# Fitting a nanobody to a DUF4248 protein

How do you grip a surface that is part oily and part polar? Our target is a DUF4248 domain-containing protein from unclassified Bacteroides, and its largely helical site mixes aromatic rings with small side chains and charges of both signs. Burying a ring tends to pay, while stripping water from a charge carries a cost, and a binder has to balance the two.

The target sequence: MHQTLTPRSYGVKELASIYFPNIAPASASIRLKRWIRTTPALLTALAETNYRLSSRILTPRQVEIICTEFGQP

Our starting binder, a 119-residue nanobody: QVQLQESGGGLVQSGGSLRLSCAASRNSPGVKVDGWYRQAPGNQRELVASIASSGTTAYVDSVKGRFTISRDIAENTVYLQMNSLNPEDTAVYYCKGPEPAGQELYHYWGKGTQVTVSS

Structure prediction before any mutation:
């Protein structure tokens, strides 16, 4: 595993497209949100940072939480 | 192939305790277990406990105060300590984890370990 993400804000579609580069960004976004939704403790941890499933932008903290949980792309 | 391996199930009397363990196979570096689910005959698989890498936990209400999920980072193993067991806890217990990074983001399951609580 190599660190490939810079520590910054990402759009949800932007981050999802890094994890799923071979599908449309909208489809990638749906898939990432489903992954978060089906990982209850992750959703709980993100909710503590004011994340919502309707969010379009992820803070650097939210990106860190996601990448720690799912690994670098 | 990624495989999750549950252990620690068995037969126990009501009021007793069991400790379940879940580890990824040796050939699956970077695979994380994120929770325990259970399925009794005739029912859908239900969440029991989940743990995030941050340490945040989530439990179904029926096990709060009796079950504790924990992680040993060094051993890449997730545990479920089950205390004050009752017959309604009888089920096959499964651990769950997402696919490794850089692949499609699907969930995978262990093969399950039977827990039977006698009255």
């Amino acid at each position: 595993m190599h660190q490939t993400l810079t520590p910054r804000s990402y759009g949800v579609k932007e981050l999802a497209s890094i994890y799923f580069p071979n599908i449309a960004p909208a489809s990638a976004s749906i898939r990432l949100k489903r992954w978060i939704r089906t990982t209850p403790a992750l959703l709980t941890a993100l909710a503590e940072t004011n994340y919502r499933l309707s969010s379009r932008i992820l803070t650097p903290r939210q990106v860190e939480i996601i990448c720690t949980e799912f690994g670098q792309p | 192939q990624v495989q999750l391996q549950e252990s620690g199930g068995g037969l126990v009397q009501s009021g007793g305790s069991l400790r379940l363990s879940c580890a990824a196979s040796r050939n699956s570096p970077g695979v994380k277990v994120d929770g325990w689910y259970r399925q009794a005959p005739g029912n859908q698989r239900e969440l029991v406990a989940s743990i995030a890498s941050s340490g945040t936990t989530a439990y179904v209400d029926s096990v709060k105060g009796r079950f504790t999920i924990s992680r040993d980072i060094a051993e890449n193993t997730v545990y479920l300590q089950m205390n004050s067991l009752n017959p309604e806890d009888t089920a096959v217990y499964y651990c769950k984890g997402p696919e490794p990074a850089g692949q499609e983001l699907y969930h995978y399951w262990g093969k399950g370990t039977q827990v039977t609580v006698s009255s």

Numbering runs sequentially along each chain rather than by an antibody scheme. Every mutation is in the binder, whose variable loops are CDR1, CDR2 and CDR3. Each variant is made from the best design so far, the incumbent, and compared with it. All the structures and binding effects here come from computation, and none is measured in a laboratory.

## 1. Position 52

We begin in CDR2 with A to S at position 52, and the variant ranks lower. Serine adds only a hydroxyl, but neither design has a reliable placement on the target, so contacts cannot tell us why.

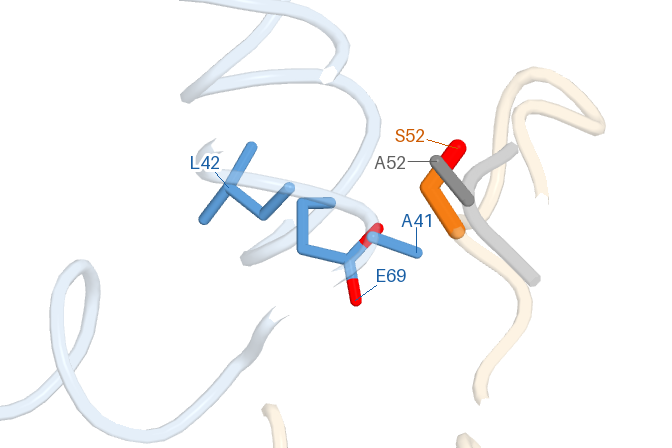
A to S at position 52, with the old side chain in gray, the new one in orange, and target A41, L42 and E69 in blue. The close-ups each come from a single predicted structure, whose polar contacts are dashed; the text follows the consensus of the predictions, so the two can differ.

## 2. Position 52

A to D at position 52 is computed to be unfavorable. A methyl group gives way to a negatively charged side chain, but the binding geometry remains uncertain, and we cannot blame any particular repulsion.

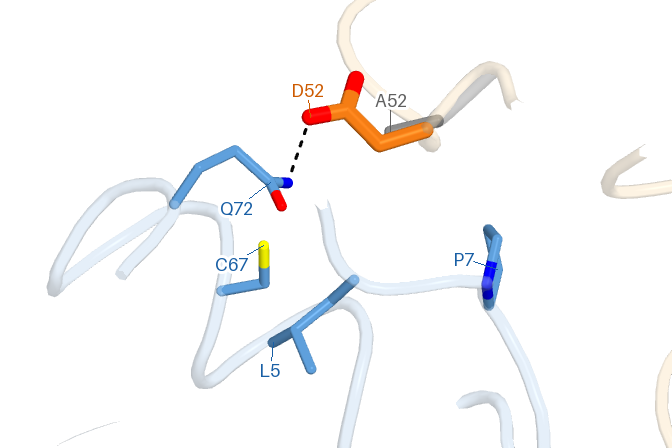
A to D at position 52, with the old binder overlaid on the new pose near target L5, P7, C67 and Q72.

## 3. Position 52

With A to K at position 52, predicted binding is weaker. This side chain is long and positive, and again there is no trustworthy interface to interpret. The starting design remains the incumbent.

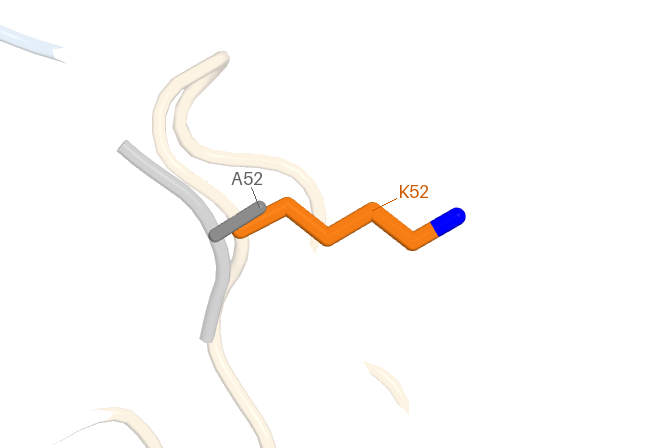
A to K at position 52, with the old binder overlaid on the new pose and no target residue near enough to draw.

## 4. Position 106

Over in CDR3, Y to K at position 106 leaves the ranking about the same. The lysine finds no consistent partner on the target, and we keep the tyrosine.

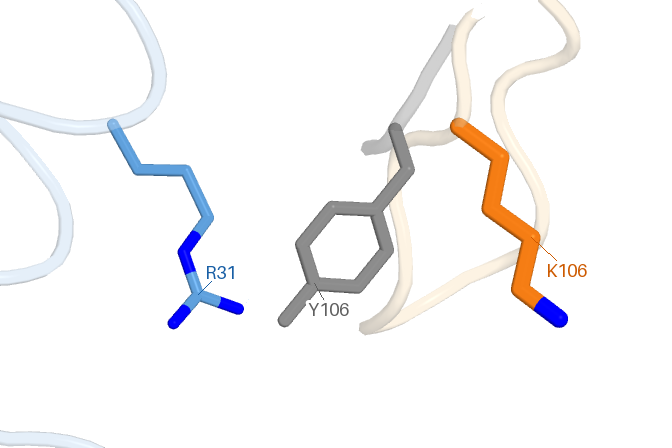
Y to K at position 106, shown with target R31.

## 5. Position 105

Next door, L to I at position 105 is predicted to bind about as well as the incumbent. Isoleucine lies against target F20, W35 and F70, natural company for a hydrocarbon. We have no reliable leucine contacts to compare, and the mutation is not kept.

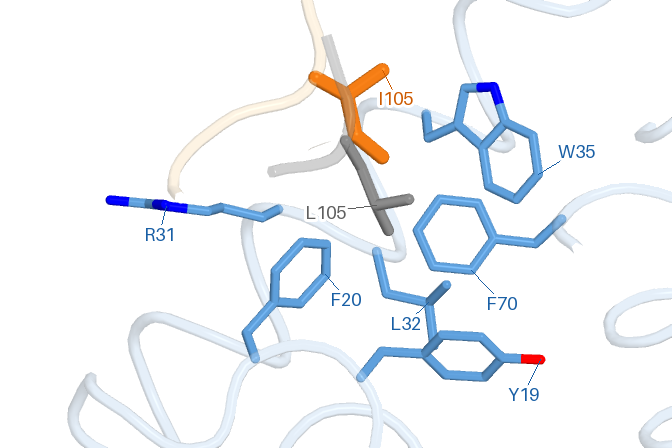
L to I at position 105, among target Y19, F20, R31, L32, W35 and F70.

## 6. Positions 53, 57 and 105

Now take S to Y at position 53, T to E at position 57 and L to S at position 105. Together they are computed to be roughly neutral. In CDR2, the tyrosine rests on target T68 and E69, with a backbone hydrogen bond to E69. The glutamate only grazes target A41, as the serine does target R31. The incumbent stays.

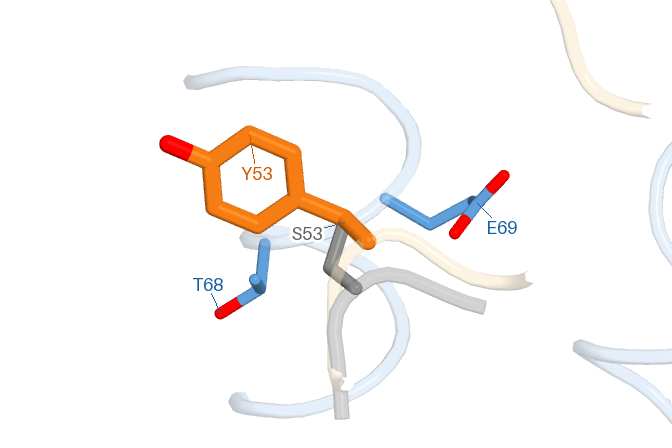
S to Y at position 53, beside target T68 and E69.

## 7. Position 98

P to Y at position 98, in CDR3, is predicted to strengthen binding and gives us a new incumbent. Where the proline design has no dependable placement, tyrosine settles against target T39, E69 and F70 and hydrogen bonds to E69. It plausibly suits this mixed patch because it offers both a ring to bury and a hydroxyl to pair.

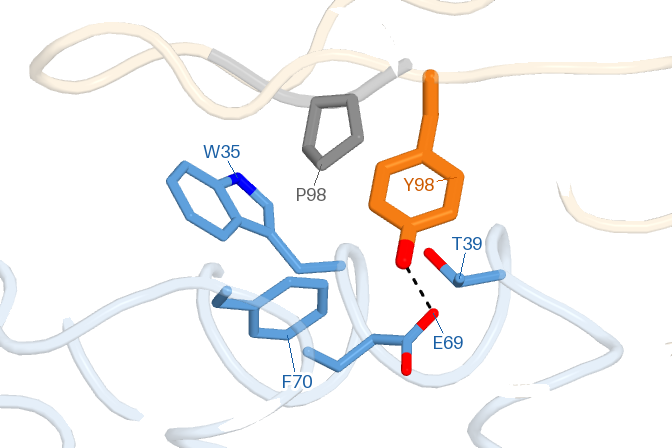
P to Y at position 98, with target W35, T39, E69 and F70.

## 8. Positions 50, 52 and 53

This variant combines S to R at position 50, A to E at position 52 and S to T at position 53, and it ranks far lower. In the incumbent's CDR2, S50 and A52 both lean on target A41, while S53 touches target T68 and hydrogen bonds to target E69. The variant has no reliable placement. Large charged groups may crowd A41, though we cannot separate the three mutations.

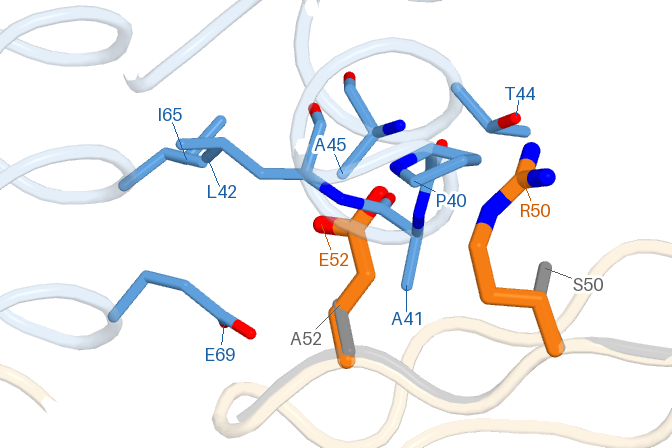
S to R at position 50 and A to E at position 52, overlaid on the earlier pose near target P40, A41, L42 and E69.

## 9. Positions 54, 98 and 105

S to P at position 54, Y to S at position 98 and L to F at position 105 are together predicted to weaken binding. Position 54 has only marginal contact either way. Serine gives up tyrosine's hold on target T39, E69 and F70, and position 105 shifts from target W35 and F70 to R31 and W35.

Elsewhere, the binder picks up target P40 and L42, but its Q103 loses target F20 and R31. The missing tyrosine is a likely contributor, although this variant does not isolate it.

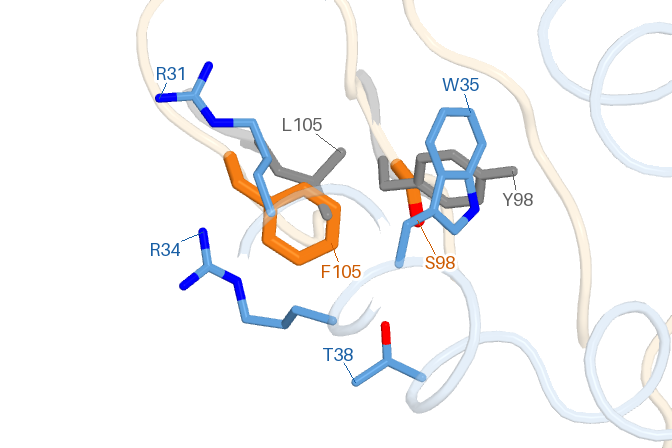
Y to S at position 98 and L to F at position 105, with the old binder overlaid on the new pose near target R31, R34, W35 and T38.

## 10. Position 104

E to D at position 104 makes no clear difference to predicted binding. Both acids merely brush target W35, so shortening this CDR3 side chain probably has little to disturb. We keep the glutamate.

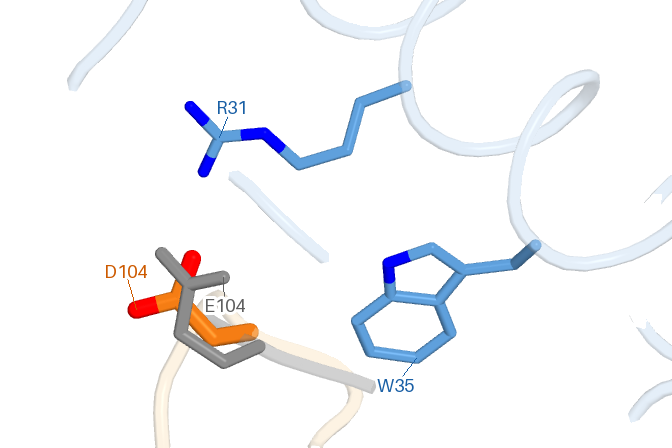
E to D at position 104, with target R31 and W35.

## 11. Position 103

Q to M at position 103 ranks about level with the incumbent. Methionine keeps the contact with target F20 and the backbone hydrogen bond to target R31. It gives up glutamine's additional hydrogen bond to R31 and instead lies against target I23 and R31, while binder E104 gains a salt bridge to R31. The exchange seems to balance, and glutamine stays.

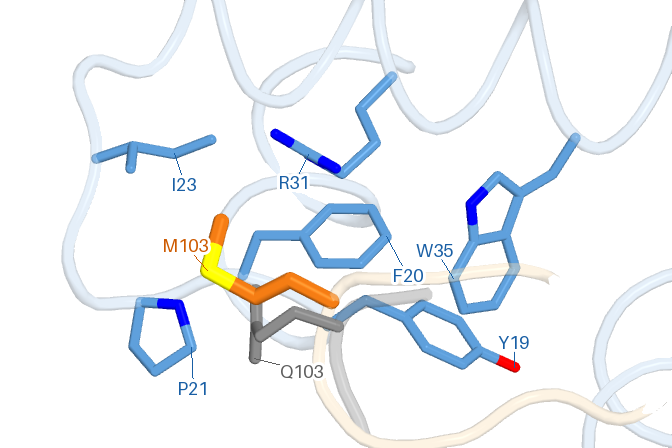
Q to M at position 103, among target Y19, F20, P21, I23, R31 and W35.

## 12. Position 34

In CDR1, D to L at position 34 is computed to be about neutral. Aspartate skims target T39 and A41, whereas leucine sits against T39 and P40. However, binder Q103 loses a hydrogen bond to target R31, perhaps offsetting the added packing. The incumbent is unchanged.

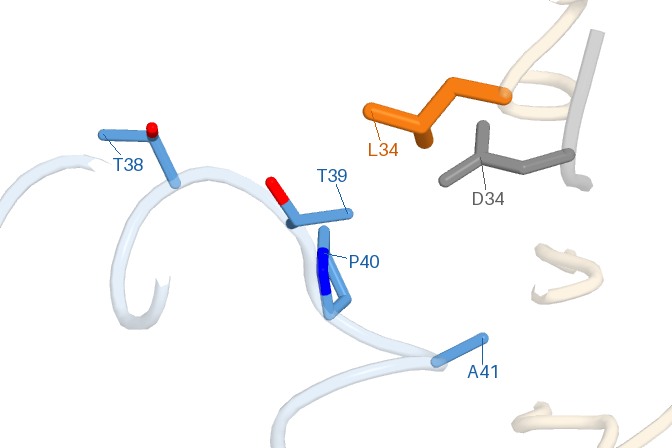
D to L at position 34, beside target T38, T39, P40 and A41.

## 13. Position 52

We return to A to S at position 52, now with Y98 in the binder. The variant ranks higher and becomes the incumbent. Both side chains rest on target A41, so the contacts do not explain the gain. Notice that this same mutation ranks lower in the starting design: its predicted effect depends on the rest of the binder.

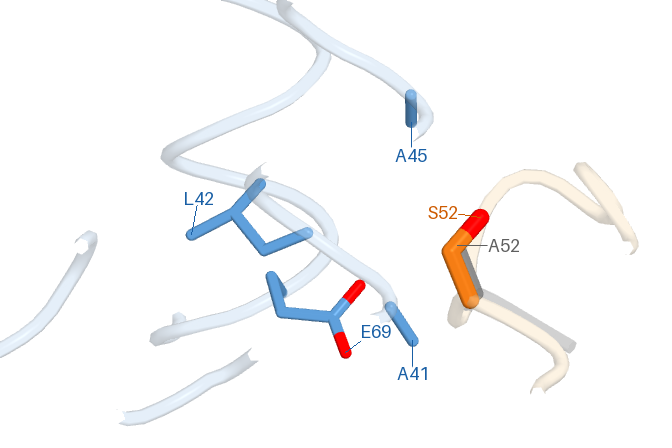
A to S at position 52, with target A41, L42, A45 and E69.

## 14. Positions 53, 100 and 101

Here we have S to R at position 53, P to I at position 100 and A to R at position 101. The variant is predicted to bind better, and all three mutations carry forward.

R53 keeps serine's packing against target T68 and E69 and the backbone hydrogen bond to E69, but not the additional hydrogen bond. In CDR3, I100 covers target W35 and F70, as proline does, while R101 has no consistent partner. Binder Y98 gains a hydrogen bond to the backbone of target E69, and binder D34 comes close to that residue's like charge. Binder K32 and Q103 lose hydrogen bonds to target T68 and R31, respectively. With so much moving, no single mutation earns the credit.

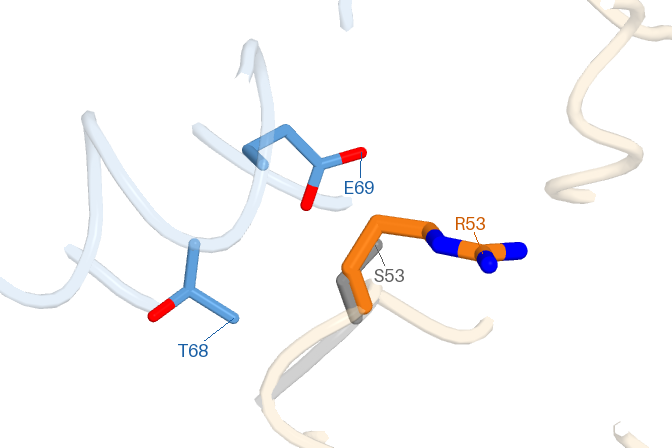
S to R at position 53, beside target T68 and E69.

## 15. Position 53

R to T at position 53 is computed to be unfavorable. Threonine keeps the packing and backbone hydrogen bond with target E69 and even adds a hydrogen bond, but it loses target T68. That contact, or a positive charge near E69, may be worth more than the extra bond.

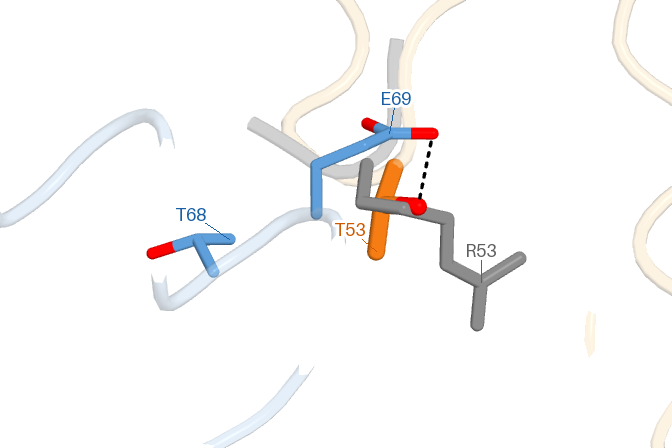
R to T at position 53, with target T68 and E69.

## 16. Position 53

Predicted binding is weaker with R to D at position 53. The backbone hydrogen bond survives, but contact with target T68 goes, and a negative charge now sits beside target E69. Binder D34 is no longer close to E69, so one repulsion may simply replace another. Arginine stays.

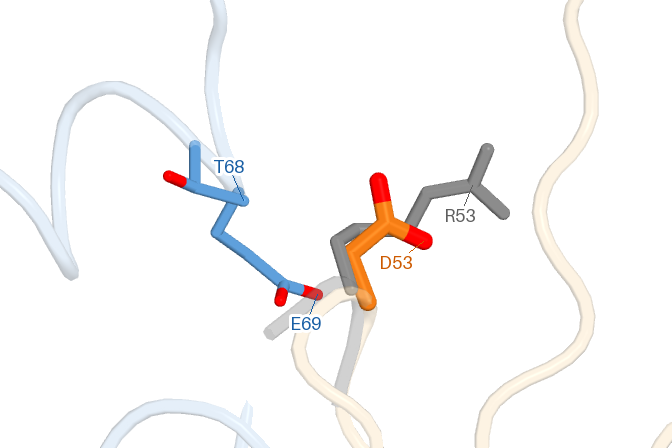
R to D at position 53, next to target T68 and E69.

## 17. Positions 34, 52 and 100

Combine D to A at position 34, S to N at position 52 and I to L at position 100, and the variant is predicted to bind far worse. The incumbent's D34 and S52 touch target A41, and its I100 meets target W35 and F70. The variant cannot be placed reliably. Asparagine may be too bulky beside A41, but any of the three mutations could contribute.

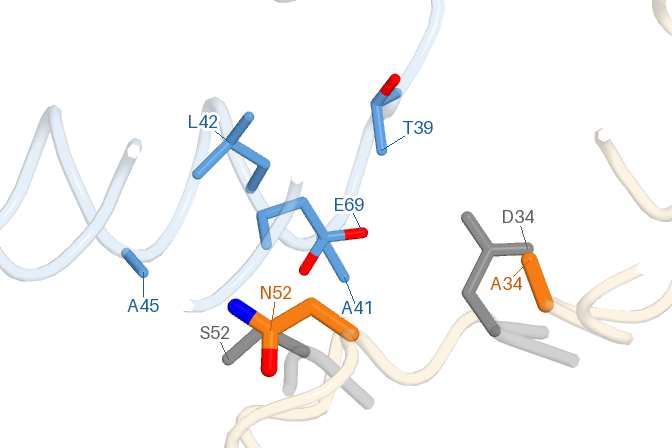
D to A at position 34 and S to N at position 52, with target T39, A41, L42, A45 and E69.

## 18. Position 100

I to E at position 100 ranks far lower. Glutamate still lies against target W35 and F70, so the partners are the same and the chemistry differs. The likely cost is pulling a carboxylate out of water and pressing it against rings that offer little compensation.

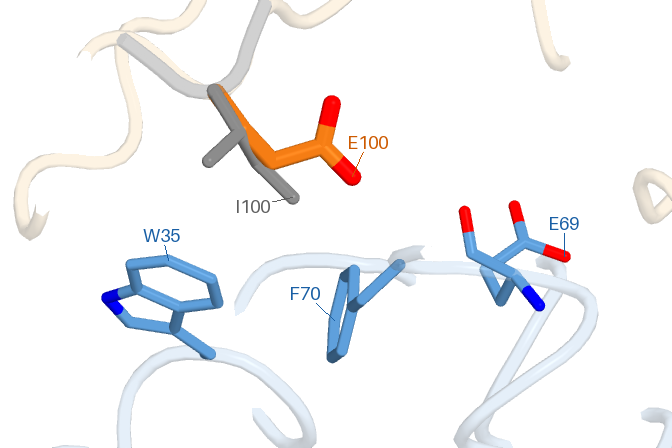
I to E at position 100, with target W35, E69 and F70.

## 19. Position 100

I to G at position 100 is predicted to weaken binding. With no side chain, the position loses target W35 and F70, although binder Q103 regains a hydrogen bond to target R31. The drop is smaller than with glutamate, suggesting that an empty space here costs less than a negative charge. We keep the isoleucine.

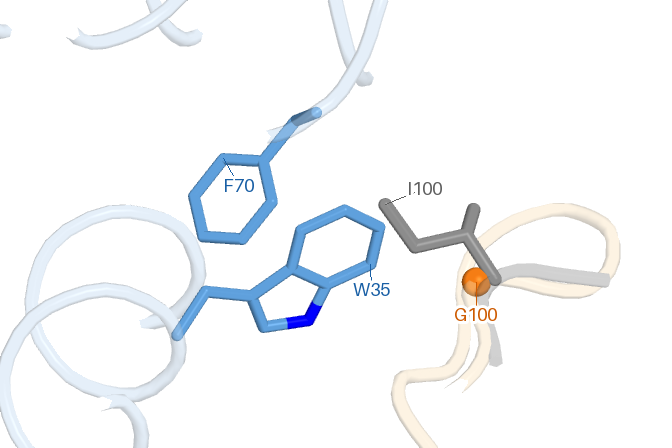
I to G at position 100, beside target W35 and F70.

## What this target wants

The best design overall is variant 14, which ranks far higher than the start and has a confidently predicted interface. It carries A to S at position 52, S to R at position 53, P to Y at position 98, P to I at position 100 and A to R at position 101.

Its sequence: QVQLQESGGGLVQSGGSLRLSCAASRNSPGVKVDGWYRQAPGNQRELVASISRSGTTAYVDSVKGRFTISRDIAENTVYLQMNSLNPEDTAVYYCKGYEIRGQELYHYWGKGTQVTVSS

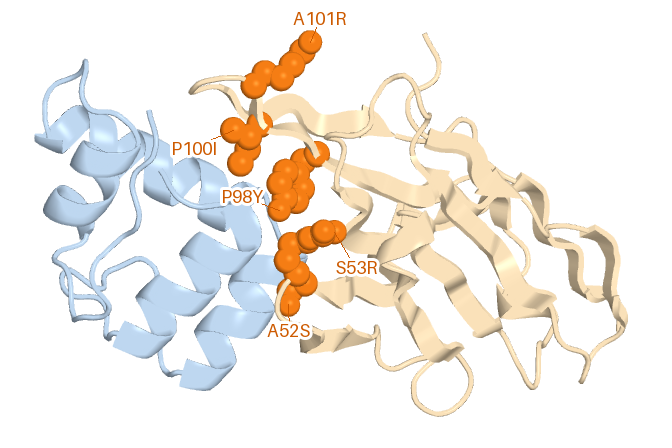
The whole final complex, with the target in pale blue, the binder in pale orange, and side chains that differ from the start as orange spheres.

The predictions favor a CDR3 that covers the target's aromatic rings. Tyrosine at position 98 meets target T39 and F70 while hydrogen bonding to E69, and nonpolar side chains at positions 100 and 105 lie against target W35 and F70. Around them, binder Q103 touches target F20 and hydrogen bonds to N22 and R31, and binder H107 hydrogen bonds to target T38.

In CDR2, the predictions favor arginine over threonine or aspartate at position 53, where it spans target T68 and E69. Small side chains at positions 50 and 52 sit against target A41, and binder T56 rests on target T44 and A45. From CDR1, K32 hydrogen bonds to the backbone of target E69.

What should we avoid? Variants with larger residues beside target A41, or without Y98, rank lower, though combined mutations and uncertain placements blur that evidence. The clearest predicted penalties come from putting threonine or aspartate at position 53, removing the side chain at position 100 and, most of all, placing an acid there against the target's rings.